# Reshaping a nanobody against a rosid DUF7795 protein

Our target was a DUF7795 domain-containing protein from rosids, possibly just one domain of it: MGSDVGKLKSELKEKVLKLFKDFMTRLAKLEELGTSGSKLLTGFKQGLAKSILKELECLLEDVSSAIQTATECLPPAWDNDFSNGLDLQATNDEEDIKSSDLQEPEMTEIAAMMGIIYSMLKKDYAMQEKIVISLNLKSLSVELESYCLMWSLHPFINDEIMHRAWRLIP

Our starting binder was this nanobody: QVQLQESGGGLVQAGGSLRLSCAASGSTSDIDVMGWYRQAPGKEREFVAAINRGGTTLYADSVKGRFTISRDNAKNTVYLQMNSLKPEDTAVYYCAVILRSRPFIKYWGQGTQVTVSS

This is the structural model for those sequences.
Amino acid sequence: MGSDVGKLKSELKEKVLKLFKDFMTRLAKLEELGTSGSKLLTGFKQGLAKSILKELECLLEDVSSAIQTATECLPPAWDNDFSNGLDLQATNDEEDIKSSDLQEPEMTEIAAMMGIIYSMLKKDYAMQEKIVISLNLKSLSVELESYCLMWSLHPFINDEIMHRAWRLIP
Amino acid sequence: QVQLQESGGGLVQAGGSLRLSCAASGSTSDIDVMGWYRQAPGKEREFVAAINRGGTTLYADSVKGRFTISRDNAKNTVYLQMNSLKPEDTAVYYCAVILRSRPFIKYWGQGTQVTVSS
Repeated sequence: MGSDVGKLKSELKEKVLKLFKDFMTRLAKLEELGTSGSKLLTGFKQGLAKSILKELECLLEDVSSAIQTATECLPPAWDNDFSNGLDLQATNDEEDIKSSDLQEPEMTEIAAMMGIIYSMLKKDYAMQEKIVISLNLKSLSVELESYCLMWSLHPFINDEIMHRAWRLIP
Repeated sequence: QVQLQESGGGLVQAGGSLRLSCAASGSTSDIDVMGWYRQAPGKEREFVAAINRGGTTLYADSVKGRFTISRDNAKNTVYLQMNSLKPEDTAVYYCAVILRSRPFIKYWGQGTQVTVSS
């Protein structure tokens, strides 16, 4: 059984990047839900937003497993000073300054970004759910359009993090 | 990329009026939502008002009835008419836009100061 550490590191990096791309694809799908009042109302009644959030959670779990594998199988030179998955309260200022020449994001930076984005989306969804609960089948089209506008505002989403995330997707 | 230029801020007495403008330039073809946020010293940035391309509007409760948002889609410009101003309206007001092609991203202006004296 080979012990090619370089191959394993490369394979884990590719897996993490693929998981990240899949994650960002699901974000785009979640945003599409709010493009019209009928689509939004139907999507919430069918649980589409909740289903997408569950898929994001599963992707986050998969990336955490990949990081755990890297920690257990790679040398300490792959340096992850602290447990960093869901615990990071990163700002762009701190992480941009310390990034390794911006050549490529490390697996731990991607995983942290996914965790932060998921946390922001859960808060945003909780607000959206409260609004949808106040709607009914007799809601005026004006109310539905106002809710679609509210959906697009994403009050709990940090734009700087989202700008960094989208820059990683060609 | 999108560039935003706010104008119209300043000092005004309580009860007075002020009109903010924000012109978008650059890659403006898919601007969907334009809006205004504000940030008072020591506080978090908060939502004020938004308007989409179709003219649907949304207002924060604290400004409803006093502020009116409007937009000129041909000029990619959003306006905020602020009437019956109160000292608690004092803040830096930021223009924001949302592009349809970039989910979950807002593009921000540099902000304009509004000061309401008692």

The site was mostly helical. The nanobody's CDR2 lay against the target's E145, L149 and M150, while CDR3 reached from the target's L27 and E31 across to D159, H163 and W166. Numbering runs sequentially along each chain, without an antibody scheme.

Every structure and outcome here was computed, with no affinity measurement behind it. Each round changed the incumbent, the best design so far.

## CDR3 near the target's M162

We began with I105→S, and provided it was present, the nanobody's hold was predicted to tighten. Isoleucine had rested on the target's M162, H163 and W166, whereas serine touched only M162. Perhaps the smaller side chain let the loop settle more comfortably. This became the incumbent.

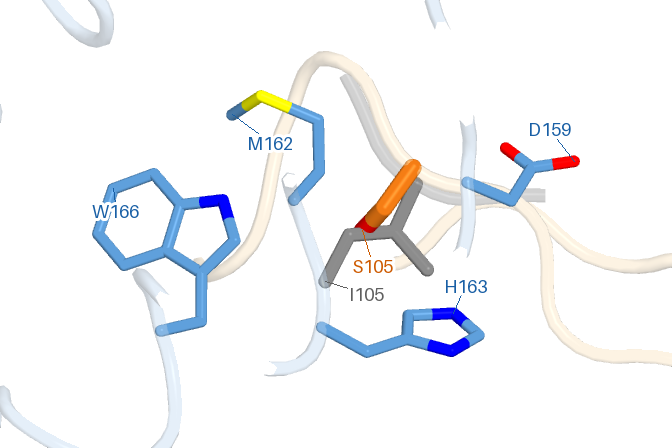
I105→S near the target's M162, H163 and W166, with the old side chain gray, the new one orange and target residues blue. These views use one predicted model apiece and draw its polar contacts as dashes; the text counts only contacts that most of the models share.

In the S105→N variant, the modelled interaction was weakened. Asparagine recovered the contacts with the target's H163 and W166, so touching more of the target evidently did not help here. Serine stayed.

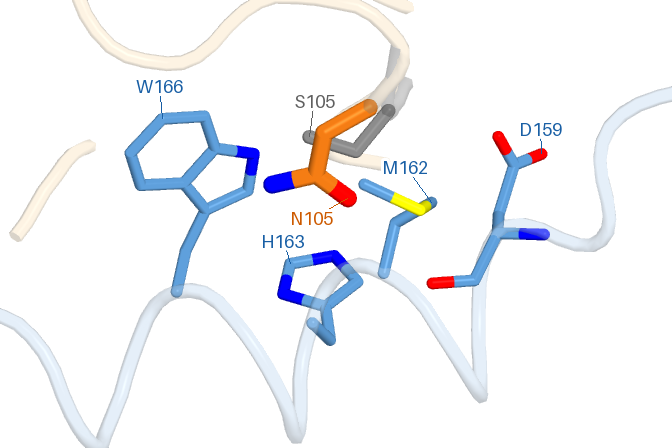
S105→N beside the target's M162, H163 and W166.

Per the model, K106→E probably impaired recognition severely, and no reliable complex emerged. Lysine had formed a salt bridge with the target's D159 and a hydrogen bond to the backbone of L153. Glutamate would presumably face that aspartate with a like charge. We kept lysine.

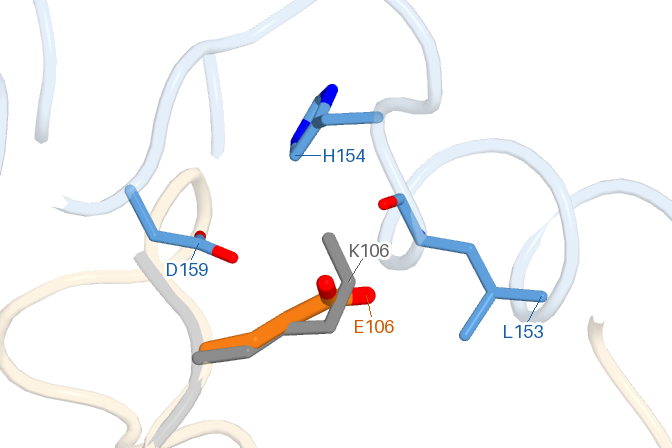
K106→E, laid onto the earlier pose, with the target's L153, H154 and D159.

## CDR2 and neighbouring positions along the target's L149

With T57→F in place, predicted binding stayed about level. Both side chains merely grazed the target's S146 and L149, so the ring apparently found little to do. The incumbent stood.

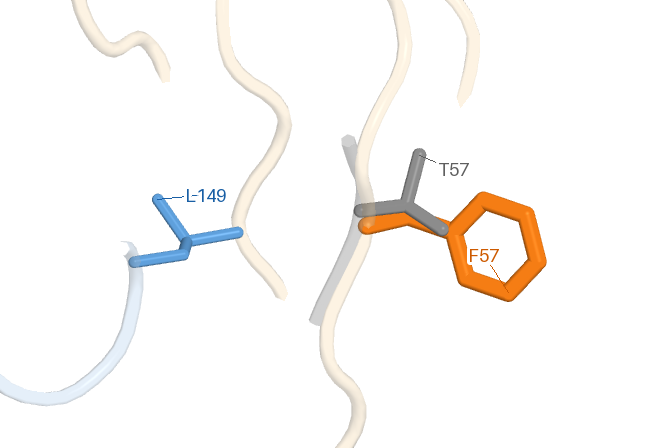
T57→F near the target's L149.

Next came N52→P, and the hold was expected to loosen. Proline sat more fully against the target's L149 than asparagine had, but the nanobody's T56 lost touch with the target's E145. A stiffer backbone may have shifted CDR2. We left it behind.

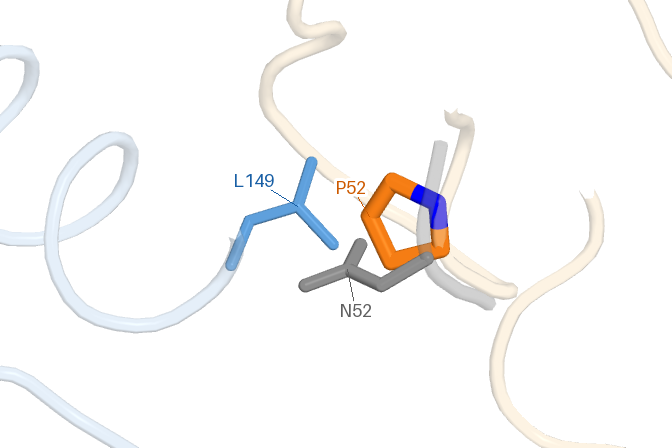
N52→P beside the target's L149.

In the variant combining A50→T, I98→A and R102→G, the predicted interaction was greatly weakened, leaving no trustworthy pose. On the target, the alanine had met L149, the isoleucine S152 and L153, and the arginine W166 and the backbone of I169. We could not single out a culprit, and kept none of the changes.

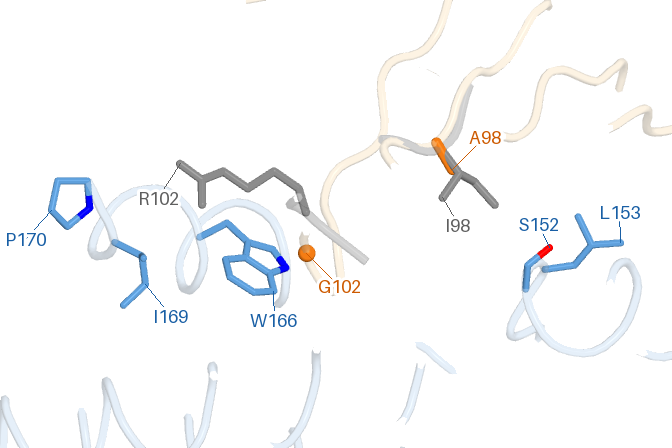
I98→A and R102→G, laid onto the earlier pose, with the target's S152, L153, W166 and I169.

## The CDR3 tip, between the target's L27 and W166

Per the model, S105→W probably impaired recognition badly. Tryptophan left the target's M162, lay against H163 and W166, and hydrogen-bonded to H163. Meanwhile the nanobody's F104 lost the target's L30, and K106 lost its backbone bond to the target's D159. The bulk seemed to displace its neighbours, and serine remained.

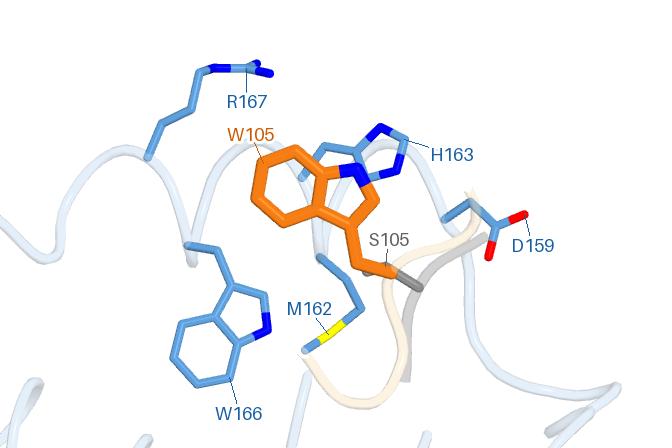
S105→W among the target's D159, M162, H163 and W166.

With F104→W in place, predicted binding rose. Phenylalanine had occupied a largely hydrophobic pocket lined by the target's L27, L30, E31, L121, H154, I157 and M162. Tryptophan kept most of these, reached W151 and hydrogen-bonded to the backbone of L27. A larger ring carrying an NH donor plausibly suited the pocket better. This was our new incumbent.

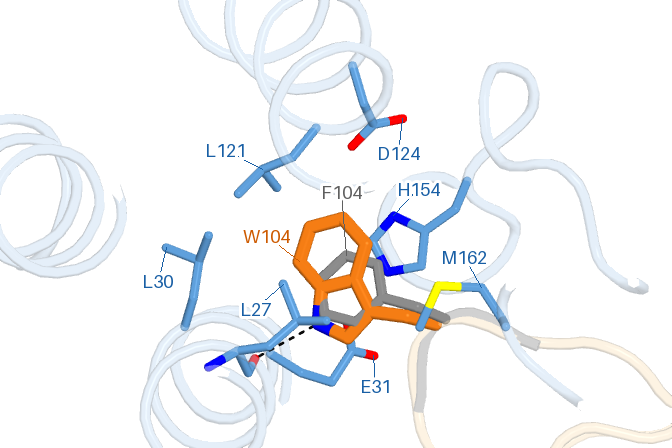
F104→W among the target's L27, L30, E31, L121 and H154.

When we tried R102→F, the hold was expected to remain much the same. Either side chain lay on the target's W166, suggesting that the charge mattered little. Arginine stayed in the incumbent.

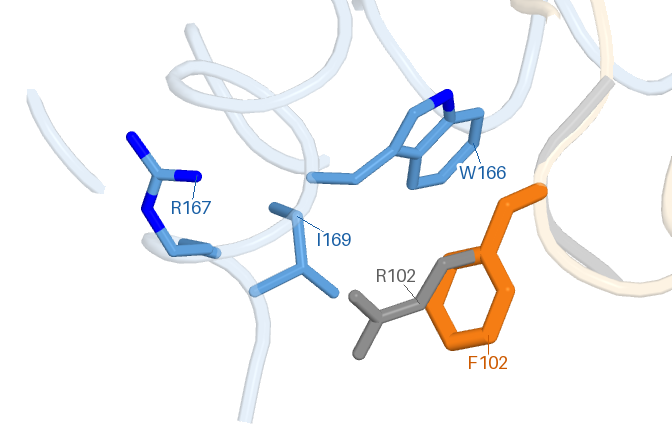
R102→F beside the target's W166.

In the variant with W104→M, K106→S and Y107→Q, the computed interaction was sharply weakened. Methionine gave up the target's L30, W151 and I157, along with the hydrogen bond to L27. Serine kept the backbone bonds to the target's D159 and H163 but lost the salt bridge, and glutamine only brushed H163, where tyrosine had rested. Any of these losses could have contributed, and we dropped the set.

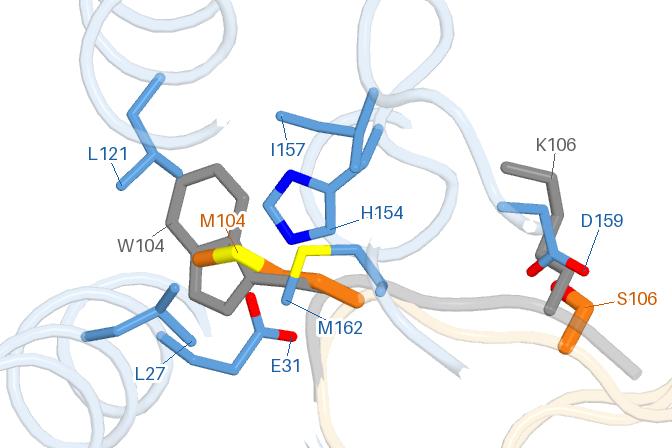
W104→M and K106→S with the target's L27, E31, H154 and D159.

Per the model, W104→S probably did heavy damage to recognition. Of the target's pocket residues, serine touched only E31. The nanobody's P103 also lost the target's A28 and its backbone bond to W166, as though emptying the pocket had unseated the loop. Tryptophan stayed.

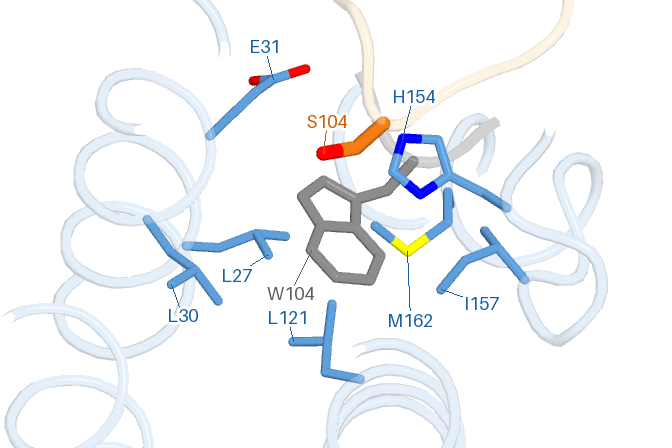
W104→S among the target's L27, L30, E31 and L121.

## CDR2 and CDR3 around the target's S146 to L153

With R53→S in place, predicted binding was essentially level. Neither residue made lasting contact with the target. The nanobody's R102 gained a hydrogen bond to the backbone of the target's W166, without evident benefit, and the incumbent stood.

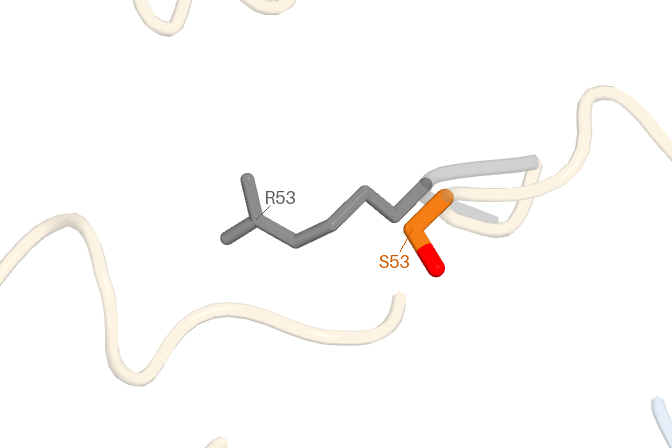
R53→S, with no target residue close enough to draw.

Provided L58→D, I98→T and R102→F were present together, the hold was predicted to tighten. Aspartate traded leucine's contact with the target's L149 for a hydrogen bond to S146, while still touching M150. Threonine eased away from the target's S152 and L153, and phenylalanine stayed on W166. Elsewhere, the nanobody's V33 and K106 settled against the target's L153, and F47 against M150.

Since R102→F alone had been neutral, the other changes were likelier sources of the gain, though we could not separate them. All were carried into the new incumbent.

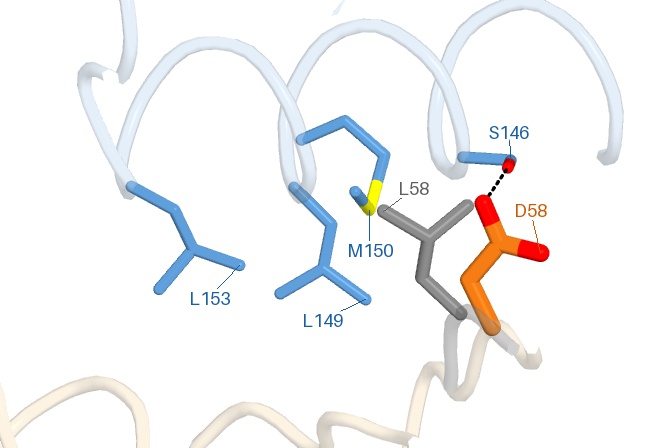
L58→D with the target's S146, L149, M150 and L153.

In the T98→Y variant, the modelled interaction was much weaker. Tyrosine pressed on the target's S152 and L153, which threonine had only skimmed. But the newly gained contacts of the nanobody's V33 and F47 vanished, as did D58's hydrogen bond. The ring may have propped the surfaces apart, so we kept threonine.

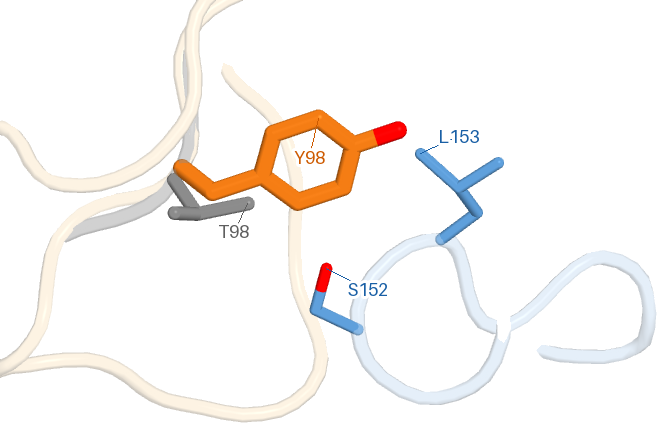
T98→Y beside the target's S152 and L153.

## CDR3 along the target's H154 to H163

Per the model, S105→Q probably impaired recognition severely, and no dependable pose was found. That left no new contacts to inspect, though a longer side chain beside the target's M162 fitted our suspicion of crowding. The incumbent stood.

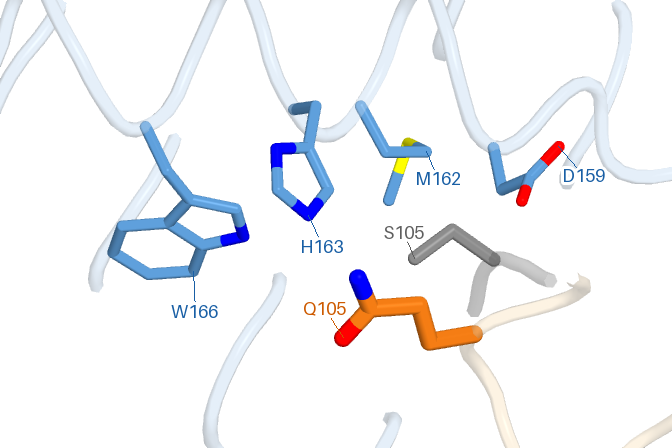
S105→Q, laid near the target's D159, M162, H163 and W166.

With W104→I in place, predicted binding fell. Isoleucine retained much of the pocket but lost the target's L30 and W151, and the hydrogen bond to L27. Hydrophobicity alone seemed only a partial substitute for tryptophan, which we kept.

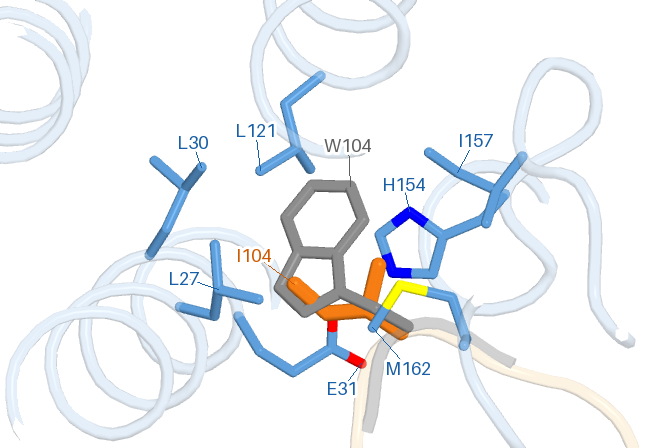
W104→I among the target's L27, L30, L121 and H154.

When we tried S105→D, the hold was expected to loosen greatly, with no credible complex. Serine had sat on the target's M162. Aspartate is only modestly larger, so its negative charge near the target's D159 may have added to any crowding. Serine remained.

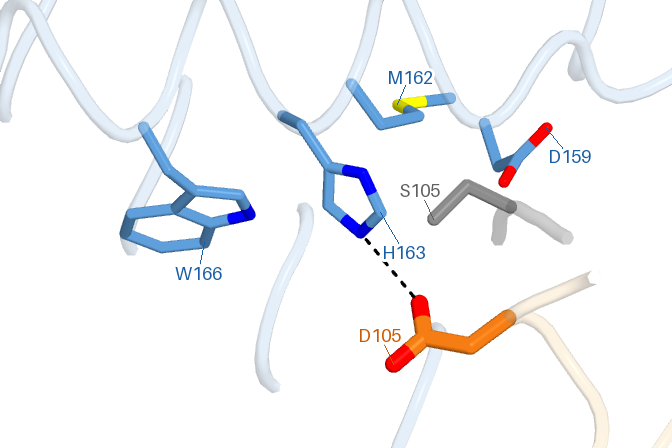
S105→D near the target's D159, M162, H163 and W166.

## The interface as a whole

The best design carried L58→D, I98→T, R102→F, F104→W and I105→S. It was predicted to bind far better than the start, with a confidently modelled interface: QVQLQESGGGLVQAGGSLRLSCAASGSTSDIDVMGWYRQAPGKEREFVAAINRGGTTDYADSVKGRFTISRDNAKNTVYLQMNSLKPEDTAVYYCAVTLRSFPWSKYWGQGTQVTVSS

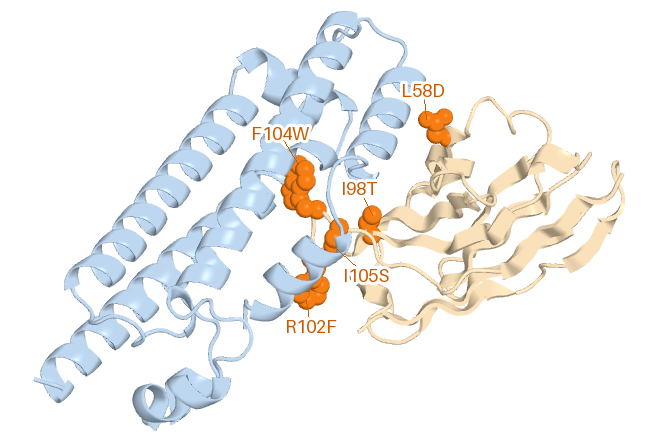
The final complex, with the target pale blue, the nanobody pale orange and changed side chains as orange spheres.

So what did this target want? The predictions favored a large aromatic at nanobody position 104, best of all tryptophan, filling the target's pocket and bonding to the backbone of L27. Next door, they favored a small, neutral serine at 105 and a positive lysine at 106 facing the target's D159. The nanobody's P103, Y107 and W108 supported this stretch through the target's W166, H163 and D159, respectively.

Across the target's L149, M150 and L153, the favored design laid its hydrophobic V33, F47 and A50, with aspartate at 58 and a compact threonine at 98, a pair only tested together. Nanobody positions 53, 57 and 102 tolerated the single changes tried. The predictions argued against shrinking 104, enlarging 105, placing an acid at 105 or 106, and putting tyrosine at 98 or proline at 52.